Designing an antibody Fv against an Mrr-like domain protein

The target is the restriction system protein Mrr-like N-terminal domain-containing protein from Mesorhizobium: MRTLEYDLIMPALKILADSEHPETGMTTAELAKKLREQIKPTAEDREPLQGRKDDRLSQVIRNLVSHRTLERRGLATYYKNPLTGRGHYRLTAMGNRTLSEARNDR

The starting binder is an antibody Fv: VH: QVQLVQSGAEVKKPGASVKVSCKAFGYTFTEFFIHWVRQAPGQGLEWVGWIFTANGRTKYAQKFQGRVTMTRDTSISTAYMELSRLRSDDTAVYYCARILHLQNTVAFGVWGQGTMVTVSS VL: DIQMTQSPSSVSASVGDRVTIACRASQDISNLLNWYQQRPGKAPQLLIYAADYLHSGVPSRFSGSGSGTDFTLTINSLQPEDFATYYCQQSKSIPLTFGGGTKLEIK

This is the structural model for those sequences.
């Protein structure tokens, strides 16, 4: 069983909420790094990708960012810092509420 | 234009509480955090904390943890800072501030006019 | 916590002078350094963000430089309205911290 892009949504919201500067958000690179650190990969997640040095899990994490999944679902805002050229995610009110409701429903 | 307007000066005795208001104009109140910064007479600037106006989440500098409470009322675009168990070294001008815009670093581009809080016996 | 040290604490200067103000961070803050001007009885006003970017409406006689731990604010051809106190502020980490200020006085 492999990690799907959908499975990354709640972990990503938690990471963004716990960031040092939630007001300006977190770079997409930092988000990807923290997701990689927190997700326990399955054997299928560790399958090498043809032509790359990383694995299937890394591809799923890149897809979360490249598909703008958090933004399309209204859970985070994506924007590019004009000074660095780096993309950032910042939680919306809906993203914060979604995280809060999931924590309460446990 | 983008503006933050604060409540008037307060004179308090040690042990009391004070609640300062900050009303926002000219932008979507729930999209930005409100920060609070104080300045004792003749002294520099000290960050107190922030509130995310959309959901009420807060972060306080450790020296104020347990004495400061930040709240907001989104229906009137107003943020509040309450400081309890006041002592003489809490005498300061208290500012609310907003960052310039979300794409940059935390740089305070908009400031309230300040609220003088005087704590004297 | 990141400590911010400004020098000098005060400076006397004349209209037309070039003034430099230094700010040092206790650890690397990249370019995450802002400068503010505060006139007596007024709120601080943003001059420069991200070390060297002039905020809209700030005269071009103001400039910022530096990265890492050492930063400088320069005022070329000092004007009467520039007599104020100047603060640096780091935005790398919470708590946000300010320098102790530099008071620019007329000679």
């Amino acid at each position: 069983m492999r990690t799907l892009e959908y499975d990354l949504i709640m972990p990503a919201l938690k990471i963004l909420a716990d960031s040092e500067h939630p007001e300006t958000g977190m770079t997409t690179a930092e988000l990807a790094k923290k997701l990689r650190e927190q997700i326990k990969p399955t054997a299928e997640d560790r399958e090498p990708l043809q032509g790359r040095k990383d694995d299937r899990l890394s591809q799923v994490i890149r897809n979360l960012v490249s598909h703008r999944t958090l933004e399309r679902r209204g859970l985070a805002t994506y924007y590019k810092n004009p000074l660095t050229g780096r993309g950032h995610y910042r939680l919306t009110a809906m993203g914060n509420r979604t995280l809060s409701e999931a924590r309460n429903d446990r | 234009q983008v503006q933050l307007v604060q409540s008037g000066a307060e004179v308090k005795k040690p042990g009391a509480s004070v609640k300062v208001s900050c009303k926002a104009f000219g932008y979507t109140f729930t999209e930005f955090f409100i920060h609070w910064v104080r300045q004792a007479p003749g002294q520099g600037l000290e960050w107190v904390g922030w509130i995310f106006t959309a959901n009420g989440r807060t972060k306080y500098a450790q020296k104020f943890q347990g004495r400061v409470t930040m709240t907001r009322d989104t229906s009137i675009s107003t943020a509040y800072m309450e400081l309890s168990r006041l002592r003489s070294d809490d005498t300061a001008v208290y500012y609310c501030a907003r960052i310039l815009h979300l794409q940059n670093t935390v740089a305070f581009g908009v400031w309230g006019q300040g609220t003088m809080v005087t704590v004297s016996s | 916590d990141i400590q911010m040290t400004q020098s000098p604490s005060s400076v006397s200067a004349s209209v037309g002078d070039r003034v430099t103000i230094a700010c040092r961070a206790s650890q690397d803050i990249s370019n995450l350094l802002n400068w503010y001007q505060q006139r007596p009885g007024k709120a601080p006003q943003l001059l420069i963000y991200a070390a060297d970017y002039l905020h809209s409406g700030v005269p071009s006689r103001f400039s910022g430089s530096g990265s890492g731990t050492d930063f400088t604010l320069t005022i070329n051809s000092l004007q009467p309205e520039d007599f104020a106190t100047y603060y640096c502020q780091q935005s790398k980490s919470i708590p946000l911290t300010f320098g102790g200020g530099t008071k620019l006085e007329i000679k």

The site centers on a target loop, E20 to E23, held between the antibody's heavy (VH) and light (VL) variable domains. The binder also reaches target strand residues Y79, N81 and R90 and loop residues P82 and L83. Binder residues always carry VH or VL, and unlabeled residues belong to the target. Numbering is sequential along each chain.

All structures and binding outcomes here are computed rather than measured. Each trial modifies the baseline, the best design so far.

Trial 1 makes VH Q103→T in CDR-H3, where the glutamine rests against Y79 and P82 and its backbone hydrogen-bonds to N81. Taken on its own, the mutation is predicted to disfavor binding, and it is dropped. The variant has no reliable pose, but threonine, which branches close to the backbone, may suit this loop poorly.

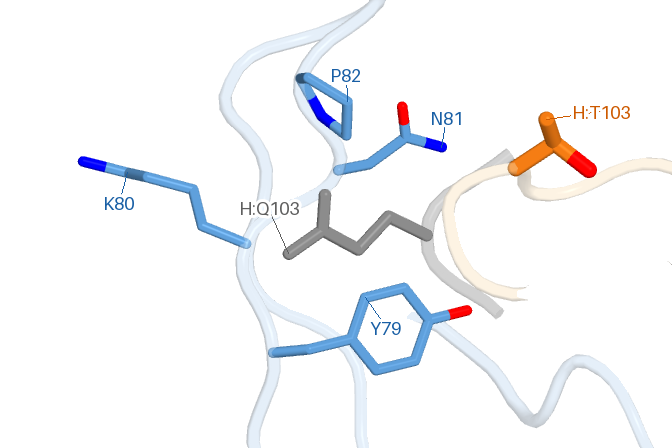
VH Q103→T is shown near Y79, N81 and P82, with the old side chain gray, the new one orange and target residues blue. Only one of the repeated predictions is pictured each time, with dashes for its possible hydrogen bonds; only those that persist from model to model count as bonds in the text.

Trial 2 makes VL I94→G in CDR-L3, at a residue whose backbone hydrogen-bonds to E20. For this variant, predicted affinity falls far below the baseline. Its placement is uncertain. Glycine can make the same backbone bond, but its flexibility may leave the loop less ready to do so.

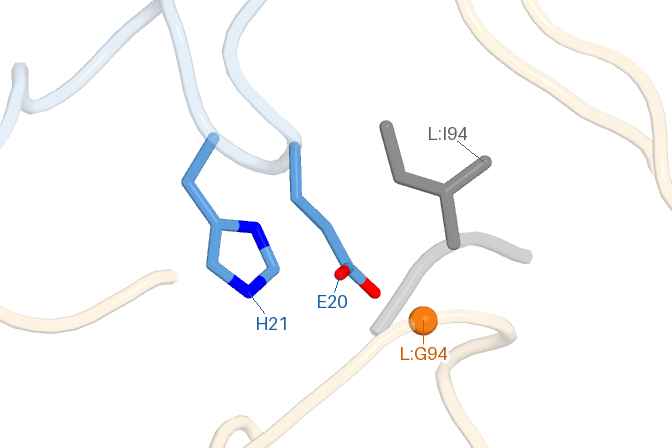
VL I94→G is shown beside E20 and H21.

Trial 3 makes VH F52→N in CDR-H2, where the ring only grazes R90 and N96. The mutation seems to enhance predicted affinity and enters the baseline. The asparagine hydrogen-bonds to N96 on a target helix, suggesting that a compact polar group fits better than a large ring. Nearby, VH N55 gains a hydrogen bond to S100, and VH R57 forms a salt bridge with D18, though it also approaches the like-charged R103.

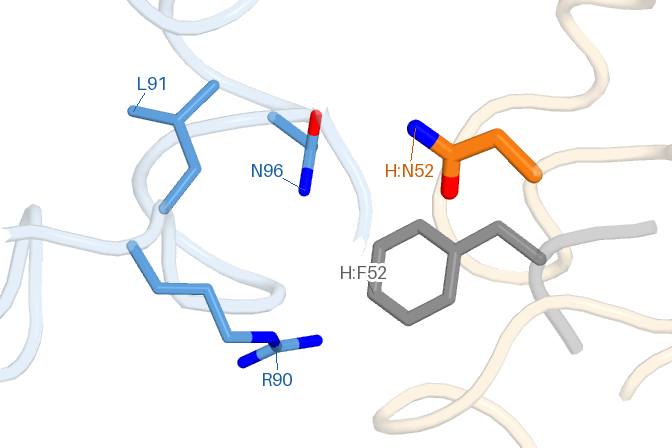
VH F52→N is shown with R90, L91 and N96.

Trial 4 pairs VH I99→Y with VH L102→S in CDR-H3. The isoleucine lies against E23 and the leucine against R90. The pair is computed to be strongly unfavorable for binding and is set aside. No dependable pose emerges. Tyrosine may crowd E23, or the changes may disturb the loop together, but their effects cannot be separated.

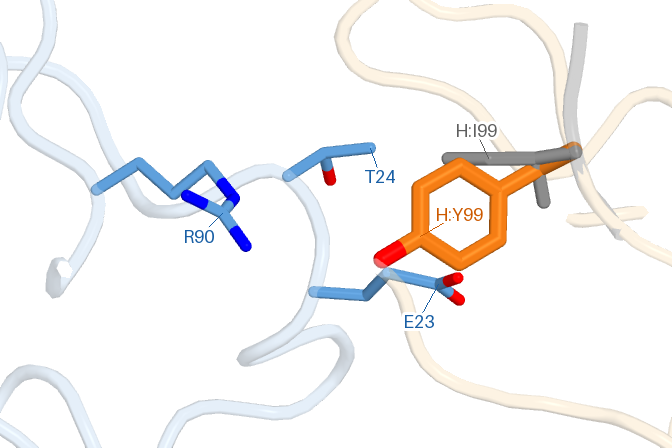
VH I99→Y is shown near E23, T24 and R90, with the variant laid onto the earlier design's pose.

Trial 5 combines VH Q103→S and VH N104→A. The glutamine touches Y79 and bonds through its backbone to N81, while the asparagine skims T24, N81, P82 and L83. The predicted call is little change in binding, so the baseline stays. Both smaller residues make only glancing contact, and VH N55 loses its bond to S100. The glutamine side chain thus looks dispensable in this pairing, which fits the idea that threonine's shape is the trouble in trial 1.

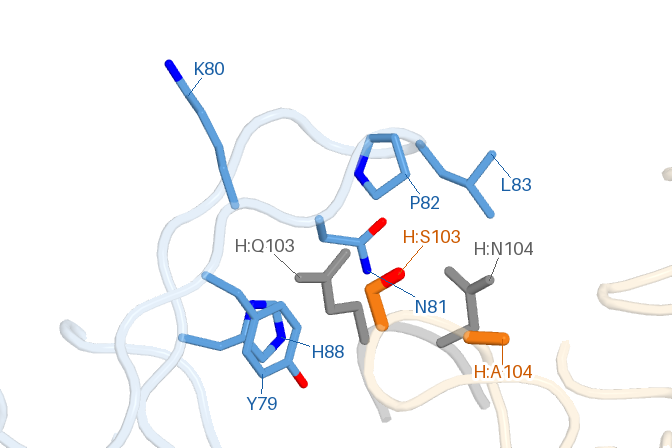
VH Q103→S and VH N104→A are shown with Y79, N81, P82 and L83.

Trial 6 makes VH F33→R and VH H35→K in CDR-H1. The phenylalanine covers P22 and E23, and both its backbone and the histidine hydrogen-bond to E23. The variant is expected to lose much of its affinity and is discarded. It cannot be placed reliably. Positive charges near a glutamate sound attractive, but long, flexible side chains probably cannot reproduce the fit of the rings.

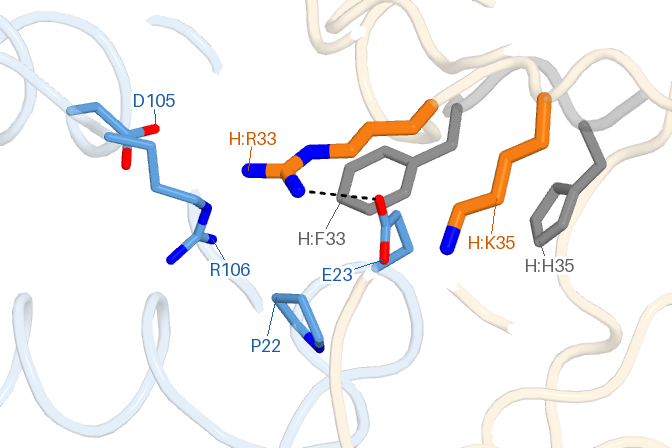
VH F33→R and VH H35→K are shown with P22 and E23.

Trial 7 makes VH T30→V in CDR-H1, where the threonine scarcely reaches A93. Taken on its own, the mutation appears to favor predicted binding strongly, and it is carried forward. Valine settles against A93. It resembles threonine in shape but has a methyl in place of the hydroxyl, likely a better neighbor for a nonpolar alanine.

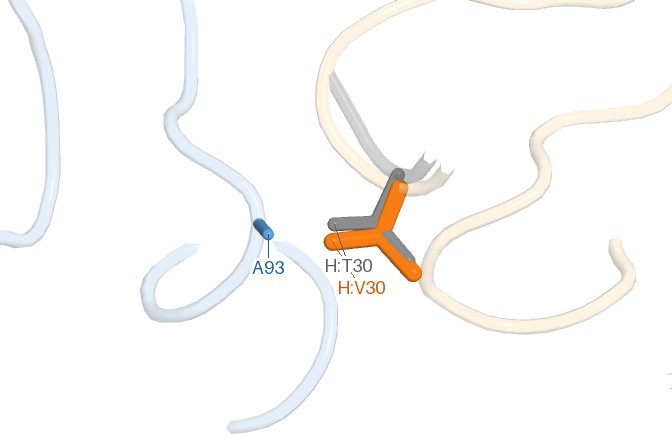
VH T30→V is shown beside A93.

Trial 8 makes VH L102→F, replacing the leucine that leans on R90. For this variant, predicted affinity stays about level, and the baseline keeps leucine. The phenylalanine contacts Y79 and R90 and its backbone bonds to Y79, while VH N104 loses contact with L83. These gains and losses may cancel.

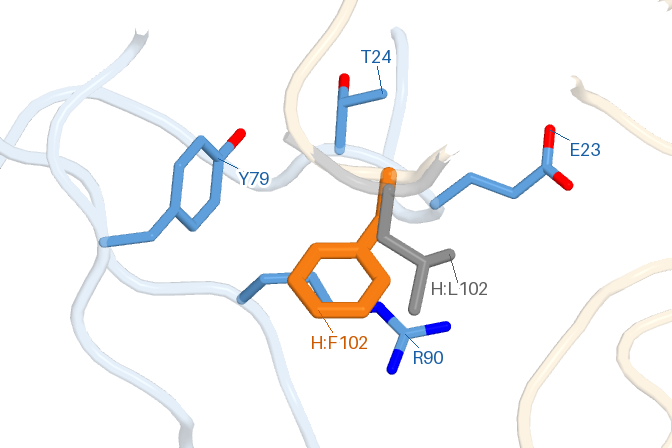
VH L102→F is shown among E23, T24, Y79 and R90.

Trial 9 makes VH N52→R, replacing the asparagine that hydrogen-bonds to N96. The mutation seems to diminish modelled affinity sharply and is not kept. Arginine still bonds to N96 and also lies against it, but VH A54 leaves A93 and VH N55 loses its hold on N96. As with phenylalanine, a large side chain here may keep the rest of CDR-H2 from seating on the helix.

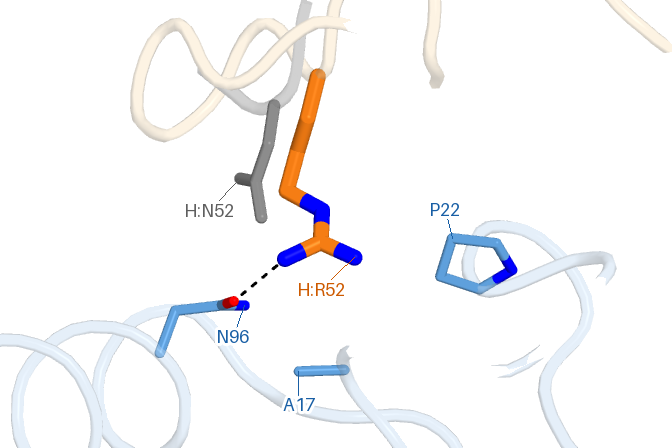
VH N52→R is shown with A17, P22 and N96.

Trial 10 makes VH F33→W, enlarging the residue that covers P22 and E23 and bonds through its backbone to E23. The mutation is predicted to be very unfavorable for binding, so phenylalanine stays. With no trustworthy pose, the reason is tentative: the space over this target loop may fit a phenyl ring but not tryptophan's larger indole.

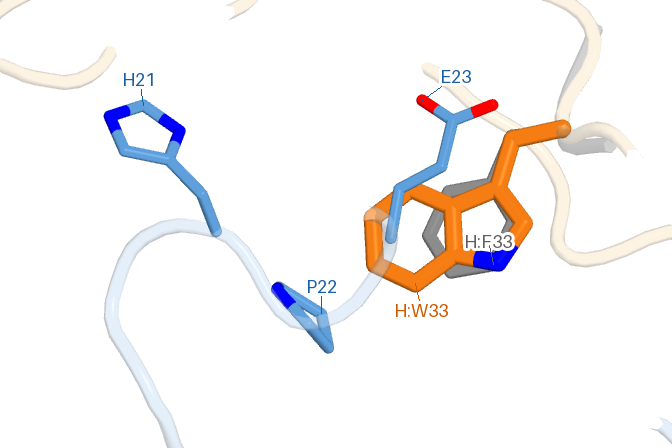
VH F33→W is shown near H21, P22 and E23, with the variant laid onto the earlier design's pose.

Trial 11 joins VH E31→W in CDR-H1 with VL S91→Q in CDR-L3. The glutamate brushes R90, and the serine's backbone hydrogen-bonds to H21. The predicted call is greatly reduced binding, and neither mutation is kept. Tryptophan only grazes A93, glutamine preserves the bond to H21, and VH N104 slips off L83. These modest changes do not explain so large a loss.

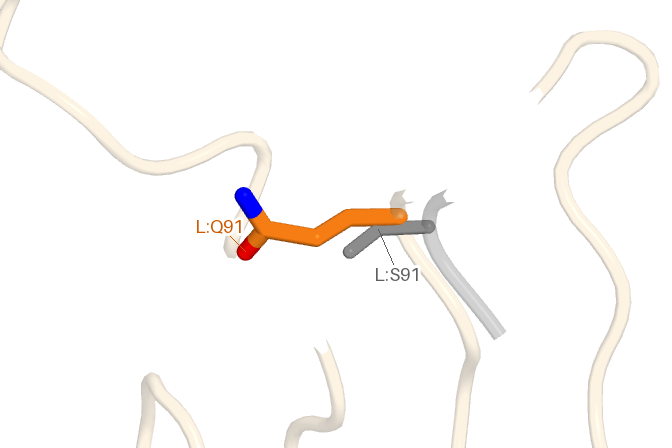
VL S91→Q is shown with no target residue close enough to be drawn.

Trial 12 makes VH H35→N, replacing the histidine that hydrogen-bonds to E23. The variant is expected to lose a great deal of affinity, leaving the baseline unchanged. Its pose is unresolved. Asparagine can donate a hydrogen bond but may fall short of E23. Read alongside the lysine in trial 6, this suggests that the donor's exact position matters.

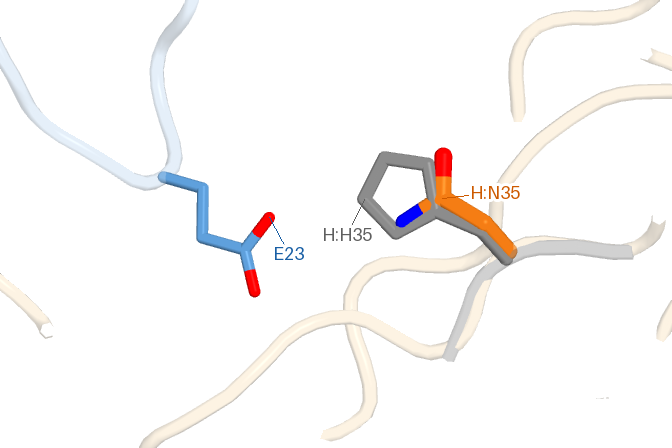
VH H35→N is shown near E23, with the variant laid onto the earlier design's pose.

Trial 13 makes VH F32→L in CDR-H1, where the phenylalanine has only marginal contact with E23. Taken on its own, the mutation is predicted to disfavor binding heavily and is dropped. Leucine makes no lasting target contact, and the changes appear in CDR-H3: VH L102, VH Q103 and VH N104 lose their packing against R90, Y79 and L83, respectively, although VH N104 gains a hydrogen bond to N81. The ring probably braces that neighboring loop.

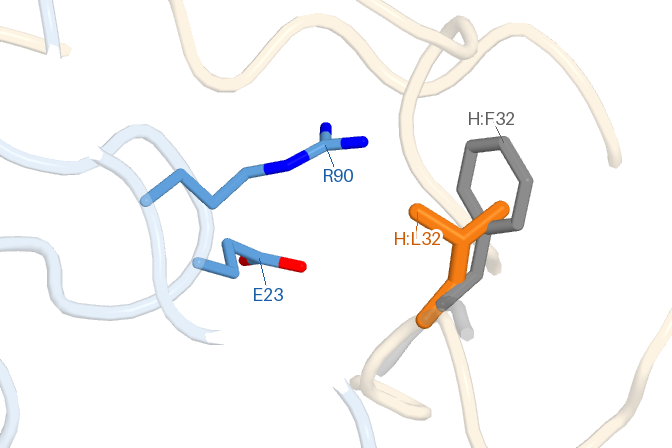
VH F32→L is shown with E23 and R90.

Trial 14 combines VH W50→V and VH A54→W in CDR-H2, where the tryptophan sits against P22 and the alanine against A93. For this variant, predicted affinity falls steeply, and the baseline stands. No clear pose is available. Uncovering the proline, forcing a bulky ring against the helix, or both could be responsible.

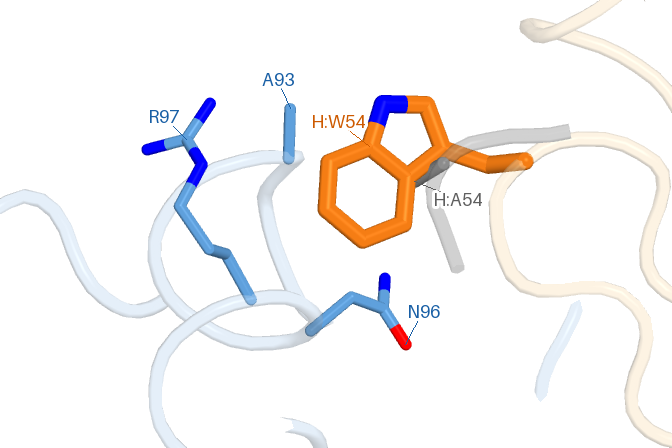
VH A54→W is shown beside A93, N96 and R97.

Trial 15 makes VL I94→Y. In the current baseline, the isoleucine touches H21 as well as bonding through its backbone to E20. The mutation seems to diminish predicted affinity and is set aside. Tyrosine preserves those interactions, but VH V106 loses contact with H21, and CDR-H2 contacts shift around N96. Together with the glycine result, this suggests that isoleucine is large enough to steady the loop without disturbing its neighbors.

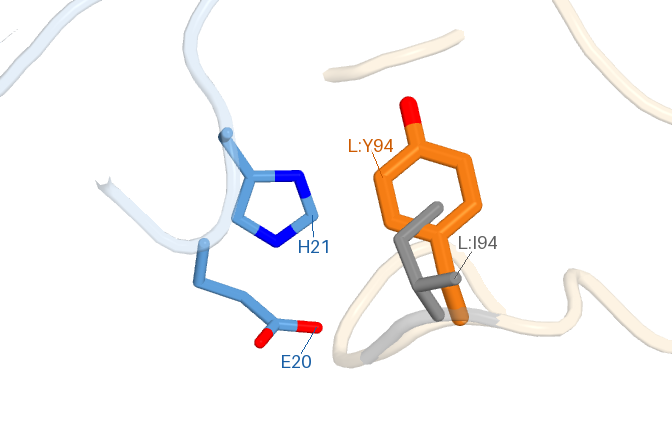
VL I94→Y is shown beside E20 and H21.

Trial 16 pairs VH N55→V in CDR-H2 with VH H101→S in CDR-H3. The asparagine rests on N96 and hydrogen-bonds to its backbone and to S100, while the histidine has no persistent target contact. The pair is computed to be favorable for binding and joins the baseline. Valine lies against N96 and R97, and serine lightly touches T24. Nonpolar packing may outweigh the lost hydrogen bonds, or the smaller serine may ease CDR-H3 into place, so neither mutation can take the credit alone.

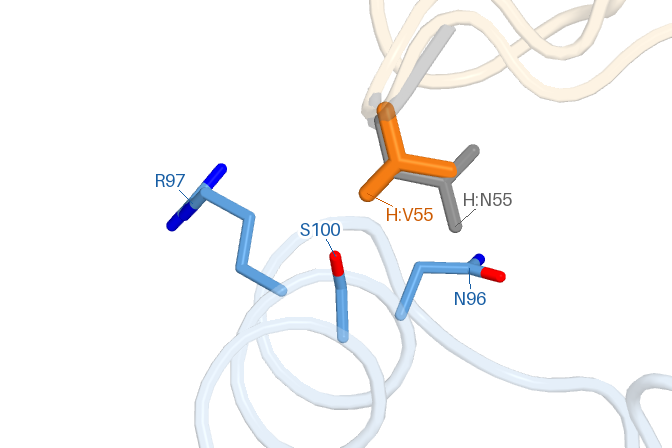
VH N55→V is shown with N96, R97 and S100.

Trial 17 makes VH L102→E, where the leucine contacts R90 and its backbone now bonds to Y79. The variant is expected to keep roughly the affinity of the baseline, which retains leucine. Glutamate only brushes R90, forming no salt bridge. VH Q103 trades its packing on Y79 for backbone bonds to Y79 and R90, while VH H35 gains packing on E23 and VH F33 loses its backbone bond there. The interface seems able to compensate for changes at this position.

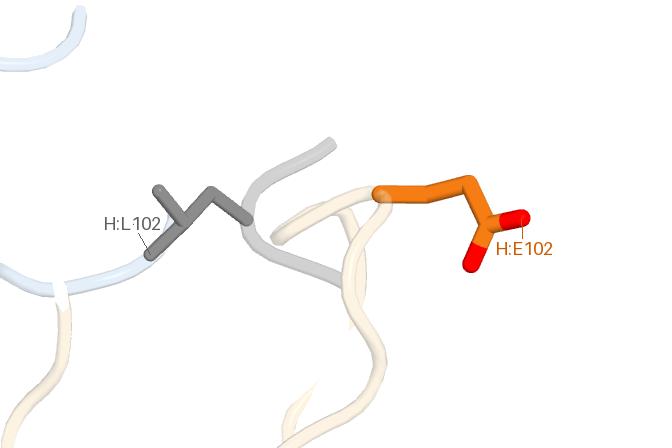
VH L102→E is shown with the old binder laid onto the new pose and no target residue close enough to be drawn.

The best design overall comes from trial 16 and is predicted to bind far better than the start. It carries VH T30→V, VH F52→N, VH N55→V and VH H101→S: VH: QVQLVQSGAEVKKPGASVKVSCKAFGYTFVEFFIHWVRQAPGQGLEWVGWINTAVGRTKYAQKFQGRVTMTRDTSISTAYMELSRLRSDDTAVYYCARILSLQNTVAFGVWGQGTMVTVSS VL: DIQMTQSPSSVSASVGDRVTIACRASQDISNLLNWYQQRPGKAPQLLIYAADYLHSGVPSRFSGSGSGTDFTLTINSLQPEDFATYYCQQSKSIPLTFGGGTKLEIK

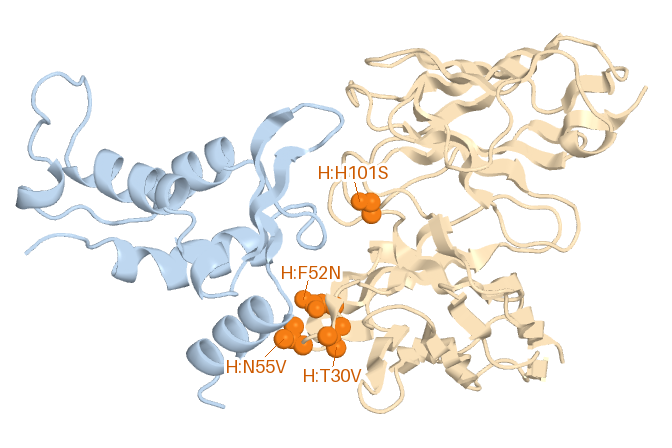
The whole final complex is shown with the target pale blue, the binder pale orange and side chains that differ from the start as orange spheres.

The predictions favor a close fit around the target's E20 to E23 loop. That means phenylalanine at VH 33 over P22 and E23 and histidine at VH 35 bonding to E23. VH W50 and VH I99 add packing, though each is tested only in a pair. The backbones of VL S91, VL K92 and VL I94 hold E20 and H21, with isoleucine preferred to glycine or tyrosine at VL 94.

Along the helix bearing A93, N96 and R97, the predictions favor compact side chains: a hydrogen-bonding asparagine at VH 52 and a nonpolar valine at VH 30, although the valine's contact with A93 is not evident in the final model. Alanine at VH 54 and valine at VH 55, the latter alongside VH S101, have support only from paired mutations.

CDR-H3 meets Y79, L83 and R90, with VL Y49 and VL Y53 also against L83. This patch is more forgiving, accepting leucine, phenylalanine or glutamate at VH 102, but it appears to need VH F32 as a support. The predictions argue against threonine at VH 103, bulk at VH 52, a larger ring at VH 33, and swapping the fitted rings around E23 for positive charges.